Shaping a nanobody against the antiterminator LoaP

The surface that this nanobody covered on LoaP, an antiterminator from Eubacteriales, combined a hydrophobic patch of leucine, proline and valine with a charged loop, where an arginine lay between two aspartates. All structures and outcomes here are a structural model's predictions, plausible but untested by experiment.

Target sequence: MSWYAIFVESGYEYEFCQFINKAKTYLLGDTQFNLLVPRRKVYERKHGIWKEVILKMFPGYVLIQTDSIYQFSYGGREGPHFIRFLKNGYDFLEIQPDEIELILLLADRDGLIDISHANLIQDRLVITDGPLVGREHIIKKIDKRKGRVKVEFTINESIRMIDLGINIHT

Starting nanobody: QVQLQESGGGLVQAGGSLRLSCAASGSIDSDDRMGWYRQAPGKEREFVAAITGLGITTYADSVKGRFTISRDNAKNTVYLQMNSLKPEDTAVYYCAVALGGSWKFKYWGQGTQVTVSS

The predicted pose of the binder on its target:
């Protein structure tokens, strides 16, 4: 099954997914699909206190896995806050396997990339646990103060530098 | 509740090969993440390899190109093919499972010893 992207109004990704899943039989018949809204857990400082927050990786995007994208498209555009399917000309834009596989590797089944745990040894970040274990080489930048790293992801043929959370143990 | 049983450890000369197996039983799902960790004497447990239910793999840099993780979902079994073994690979190897495709490995085997002689 291949992956595609739907663009919706930012902030309404879950409302869109809930409606489509609830209306599946009515709008989509026997079309097989899976919806994903990729997310990341990071630290944010609010009122002097560091808190874990969950943010979307690609605001406005809903990813869809299906072998029947044309059949899905007829019912899927009836979802609330729908804007468009991502296309290349007349064809639906298929997300490349290596682009989606990185997301699926790092994220859990619900699309959440959790905080990774690291030790700082002589100014080197060593990931000991969590999504980034064994993939330290994909880290482009490290913000030790904020507990964040930047990783490249590609979606819609566009490179995105996305913050992922790390917990650095001293 | 998941129970894990490793097998296939032993003594091997440097440059040799071993194949580890880990059979999982209990409440395991095809989308659970399976992996291998190792711990050498006096060192912290370290990541070796993991595989998703969809067969997406990742490896520690120290083993990439030499080790291959695979799984048989029908048997709930994960394998680690270890080639071109080095003395630095000497460790107890642990099979692990993380529920829901997460990276929180909750269930662990008792481990199997791998010893690589010079």
């Amino acid at each position: 099954m291949s992956w595609y992207a739907i663009f919706v109004e930012s902030g309404y990704e879950y409302e869109f997914c809930q409606f489509i899943n609830k209306a599946k039989t009515y709008l989509l018949g026997d079309t097989q699909f899976n919806l994903l809204v990729p997310r990341r857990k990071v630290y944010e400082r609010k009122h002097g206190i560091w808190k874990e927050v969950i943010l979307k990786m690609f605001p406005g995007y809903v990813l869809i896995q299906t072998d029947s994208i044309y059949q899905f498209s007829y019912g899927g555009r009836e979802g609330p806050h729908f804007i468009r399917f991502l296309k290349n000309g007349y064809d639906f834009l298929e997300i490349q396997p290596d682009e989606i596989e990185l997301i699926l590797l790092l994220a859990d089944r619900d699309g959440l990339i959790d905080i990774s745990h690291a030790n700082l040894i002589q100014d080197r970040l060593v990931i000991t646990d969590g999504p980034l274990v064994g993939r330290e080489h994909i880290i482009k930048k490290i913000d030790k103060r904020k507990g964040r790293v930047k990783v490249e992801f590609t979606i819609n043929e566009s490179i995105r530098m996305i913050d992922l959370g790390i917990n650095i143990h001293t | 509740q998941v129970q894990l049983q490793e097998s296939g450890g032993g003594l091997v000369q440097a440059g040799g090969s071993l194949r580890l197996s880990c059979a999982a039983s209990g409440s395991i799902d095809s989308d659970d993440r399976m992996g291998w960790y190792r711990q050498a004497p006096g060192k912290e447990r370290e990541f070796v390899a993991a595989i998703t239910g969809l067969g997406i793999t990742t490896y520690a840099d120290s083993v990439k190109g030499r080790f291959t993780i695979s799984r048989d979902n029908a048997k709930n079994t994960v394998y680690l093919q270890m080639n071109s073994l080095k003395p630095e690979d000497t460790a107890v190897y642990y099979c692990a499972v993380a529920l829901g495709g997460s990276w929180k490995f909750k269930y662990w085997g008792q481990g199997t010893q791998v010893t690589v002689s010079s």

Residues are numbered sequentially along each chain, not by an antibody scheme. At the start, the binder's W103, in CDR3, lay against target L105, G130, P131 and V133, while T52, I56 and T58 of CDR2 gathered around L105. In CDR1, D31 formed a salt bridge with target R109.

Round 1. S102H, in CDR3, ranked far lower than the starting design. The serine had only grazed target D108, and with histidine the nanobody could not be placed reliably. The ring may have been too large for this part of the loop.

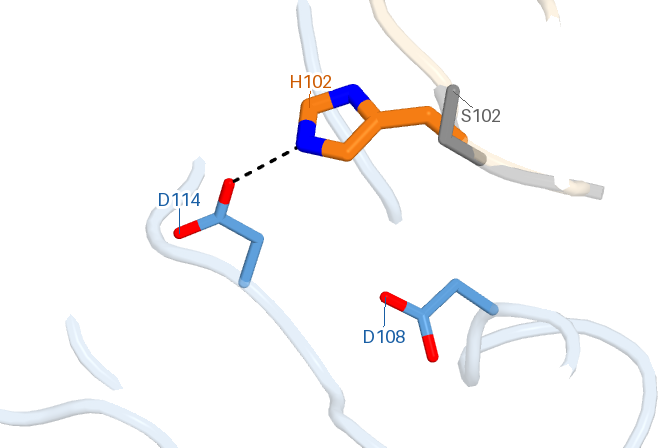
S102H near target D108 and D114, with the old side chain in gray, the new one in orange and target residues in blue. These views use one predicted model apiece and draw its polar contacts as dashes; the discussion ignores those that don't recur across predictions.

Round 2. The neighboring mutation G101I was expected to give a much weaker binder. The glycine had skimmed target A107, D108 and R109, whereas the variant had no dependable binding position. A branched side chain may have restricted a turn that glycine allowed.

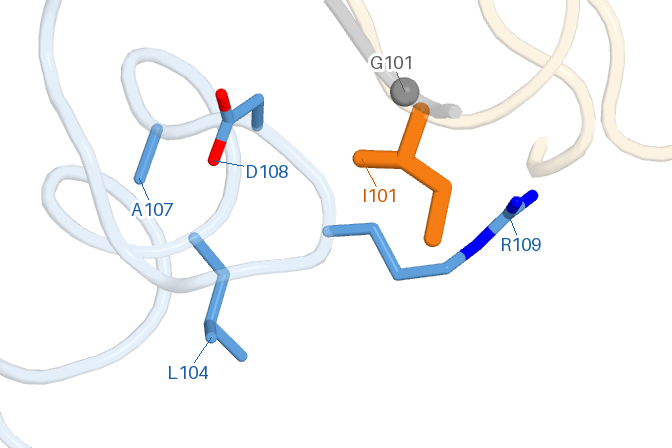
G101I beside target L104, A107, D108 and R109.

Round 3. With I56N in CDR2, the design ranked higher and became the current lead. Isoleucine had rested against target E101, L104 and L105, of which the polar asparagine kept only L105. The binder's T52 and T58 also left L105, and T58 traded its hydrogen bond to target R135 for bonds to the backbone of V133 and G134. Framework Y37 gained a hydrogen bond to target D129. The benefit probably came from this wider rearrangement toward polar contacts.

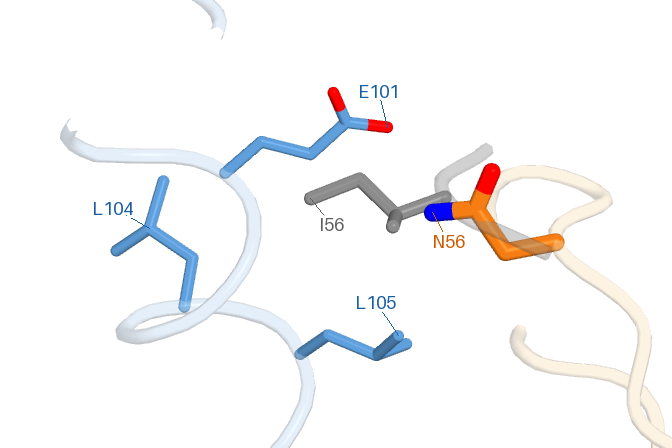
I56N with target E101, L104 and L105.

Round 4. G100W, in CDR3, ranked far below the current lead. The glycine's backbone had been hydrogen-bonded to that of target R109, but the tryptophan variant could not be docked with confidence. Its large, rigid ring may have been hard to accommodate beside the charged loop.

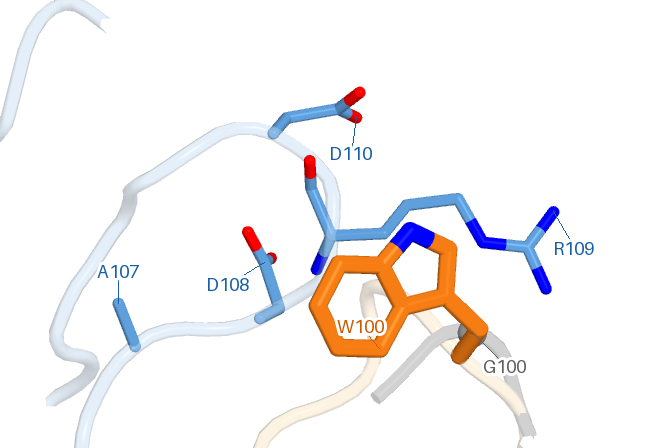
G100W overlaid on the earlier design's pose, beside target A107, D108, R109 and D110.

Round 5. The A98S variant was expected to be a weaker binder. Neither residue at this CDR3 position made lasting contact with LoaP, yet the binder's T58 lost its hydrogen bonds to target V133 and G134. Any effect was presumably indirect, perhaps a shift in how the nanobody sat.

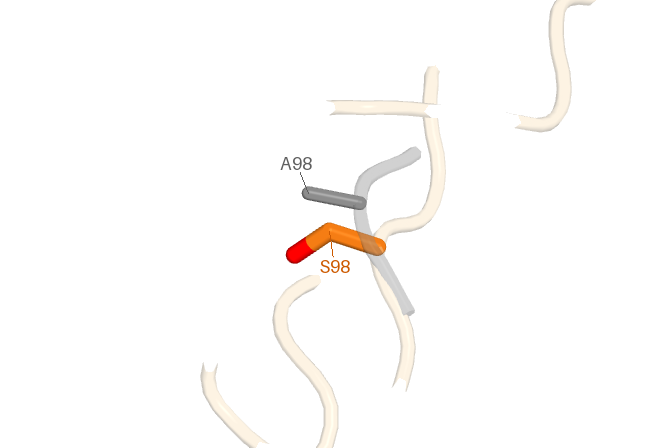
A98S, with no target residue near enough to be drawn.

Round 6. The CDR3 pair G100D/G101Y ranked lower. Aspartate replaced the backbone hydrogen bond to target R109 with a salt bridge, and tyrosine leaned on target D108 and R109. Meanwhile, the binder's D29 lost the salt bridge to R109 that it made in the current lead. The new contacts may not have repaid those they displaced, though the two mutations could not be judged separately.

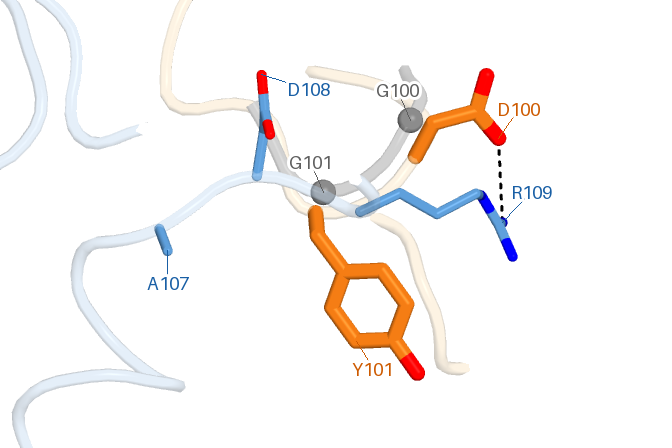
G100D/G101Y next to target A107, D108 and R109.

Round 7. A much weaker binder was expected from D31H, in CDR1. Histidine lay against target R109 but lacked the negative charge for the aspartate's salt bridge. The binder's T58 also lost its bonds to target V133 and G134. Touching the arginine seemed a poor substitute for pairing with its charge.

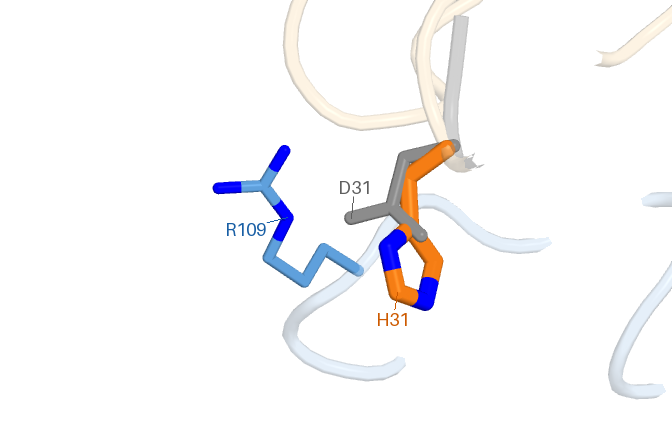
D31H and target R109.

Round 8. T58D, in CDR2, ranked far lower. Threonine had hydrogen-bonded to the backbone of target V133 and G134, and no trustworthy complex emerged with aspartate. A carboxylate cannot donate a hydrogen bond as a hydroxyl can, and it is costly to bury, either of which could explain the result.

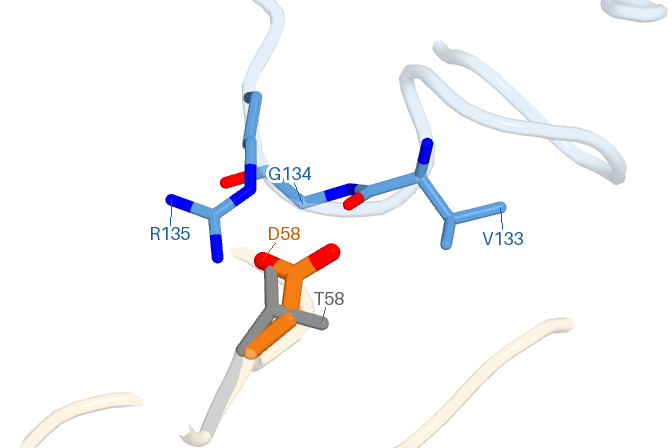
T58D overlaid on the earlier design's pose, near target V133, G134 and R135.

Round 9. Combining CDR1 and CDR3 mutations in D31S/G101N was expected to make a far weaker binder. The pair removed an acid bridging to target R109 and a glycine bordering the same loop, leaving the binding position uncertain. Both positions had already resisted other substitutions, so either could have been responsible.

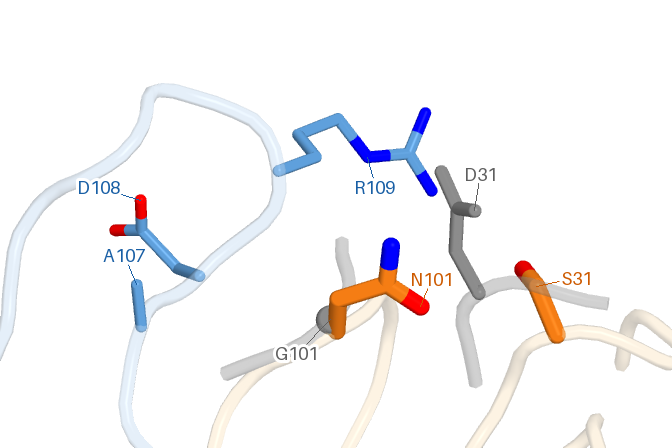
D31S/G101N with target A107, D108 and R109.

Round 10. F105L, toward the end of CDR3, ranked far below the current lead. Phenylalanine and leucine both only brushed target D129, so the contacts did not explain the drop. The aromatic ring may have supported the nanobody's own loop.

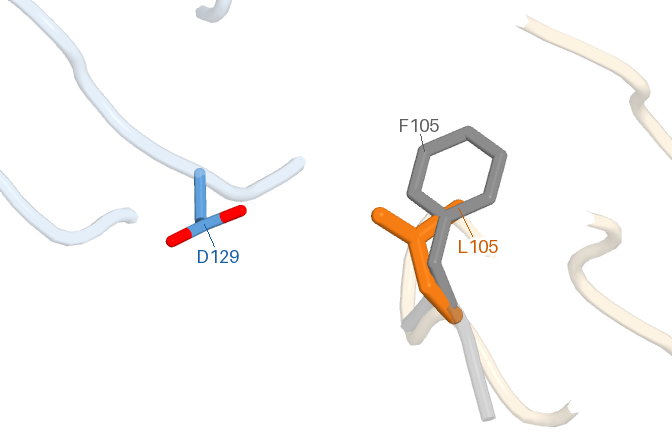
F105L near target D129.

Round 11. The D31I/G100R variant was expected to be a much weaker binder. Both original residues had held target R109, D31 through charge and G100 through its backbone, and the variant found no convincing placement. Losing the acid was a plausible cause, as in round 7, but the new arginine's share was unknown.

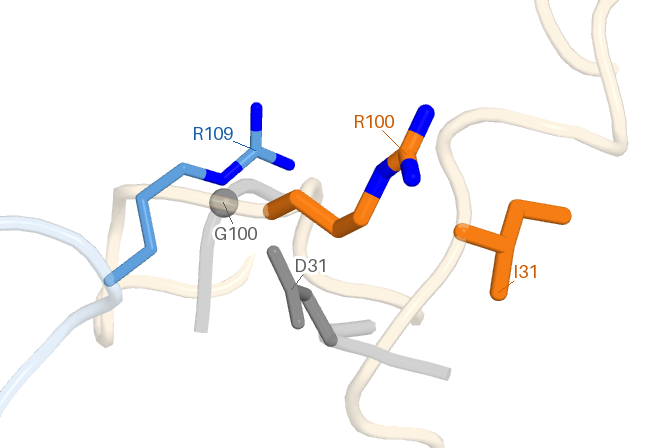
D31I/G100R overlaid on the earlier design's pose, beside target R109.

Round 12. S102I ranked far lower. Serine's glancing contact with target D108 gave way to a complex that could not be modelled confidently. Since histidine had fared similarly, this CDR3 position appeared to prefer a small side chain, or serine's hydroxyl in particular.

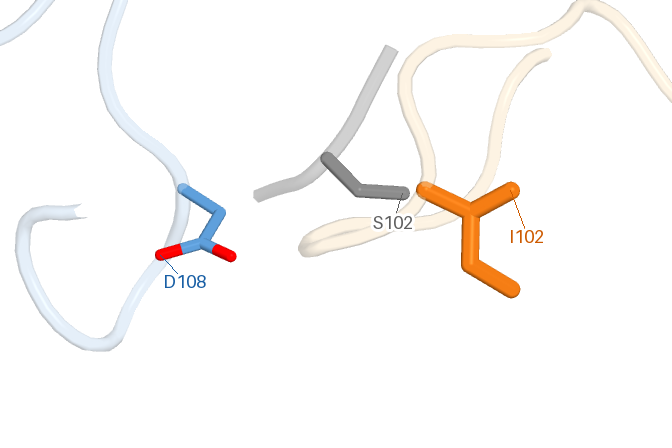
S102I and target D108.

Round 13. R33H, in CDR1, was expected to give a stronger binder and joined I56N in the current lead. Arginine had hydrogen-bonded to the backbone of target L105, which histidine scarcely reached. However, the binder's W103 now settled against target L106. The shorter side chain may have let the tryptophan fit the hydrophobic patch more closely.

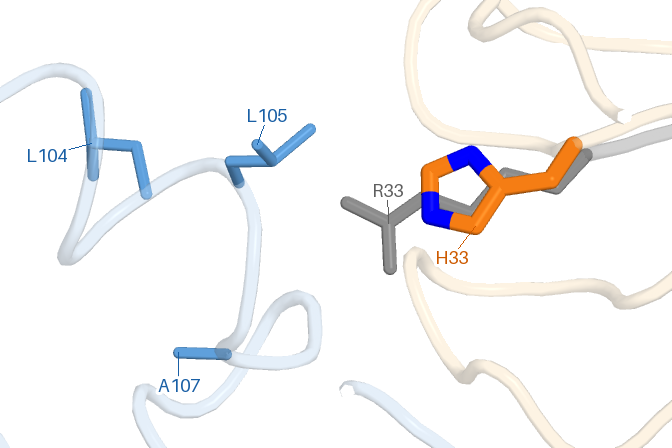
R33H beside target L104, L105 and A107.

Round 14. Against the updated lead, G101S ranked lower. Serine pressed on target D108, where glycine had only skirted the loop, so lost contact was not the explanation. Together with the earlier mutations here, this suggested that glycine's backbone freedom mattered more than added contact.

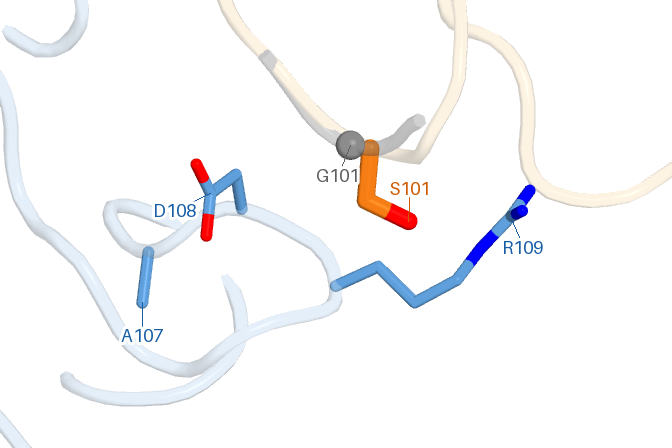
G101S with target A107, D108 and R109.

Round 15. D29E/G100R ranked higher and was carried forward. In CDR1, the longer glutamate preserved the salt bridge to target R109. In CDR3, arginine kept the backbone hydrogen bond to R109, lay against that residue despite their like charges, and added a salt bridge to target D110. Unlike in round 11, the binder retained D31, which with E29 may have offset the repulsion. Neither mutation was tested alone, so the gain belonged to the pair.

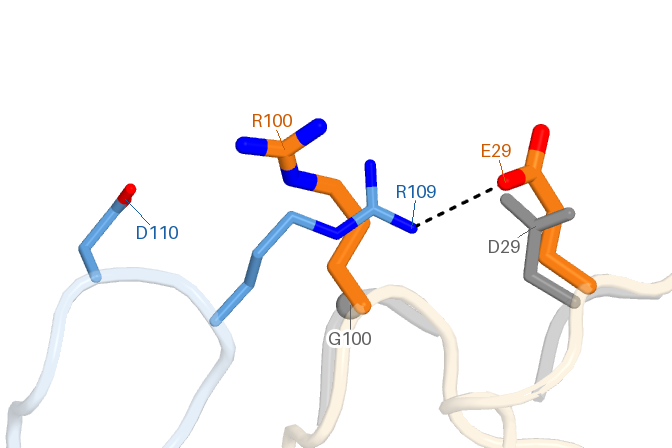
D29E/G100R beside target R109 and D110.

The best design overall carried D29E/R33H/I56N/G100R. It ranked far higher than the starting nanobody, and its interface was predicted with confidence.

Final nanobody: QVQLQESGGGLVQAGGSLRLSCAASGSIESDDHMGWYRQAPGKEREFVAAITGLGNTTYADSVKGRFTISRDNAKNTVYLQMNSLKPEDTAVYYCAVALRGSWKFKYWGQGTQVTVSS

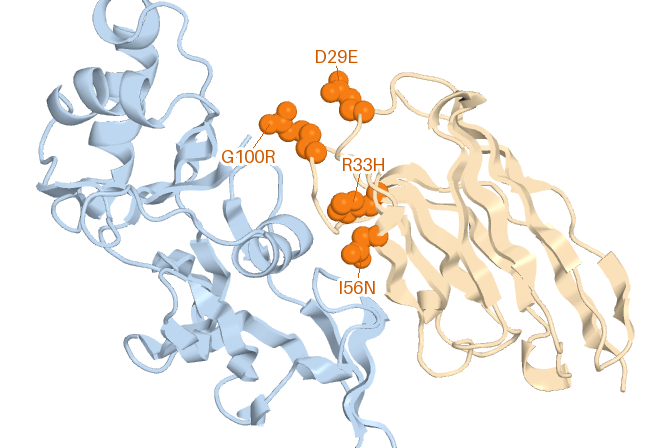
The whole final complex, with LoaP in pale blue, the nanobody in pale orange and the side chains that differ from the start as orange spheres.

At LoaP's charged loop, the predictions favored acids at binder positions 29 and 31 to pair with target R109 and, in their company, an arginine at 100 to reach target D110. On the hydrophobic patch, the binder's W103 covered target L106, G130, P131 and V133, with framework F47 also against V133, although neither was varied. Nearby, the favored binder residues were histidine at 33, asparagine at 56, which in the final design touched target L105 and hydrogen-bonded to R135, and threonine at 58 for the backbone of target V133 and G134. The binder's Y37, D61 and K104 added polar links to target D129, R124 and D114, respectively.

The predictions argued against removing the binder's acid at 31, placing an acid at 58 or putting tryptophan at 100. They also favored keeping A98, G101, S102 and F105, which made little or no contact with LoaP but may have held CDR3 in a shape suited to this surface.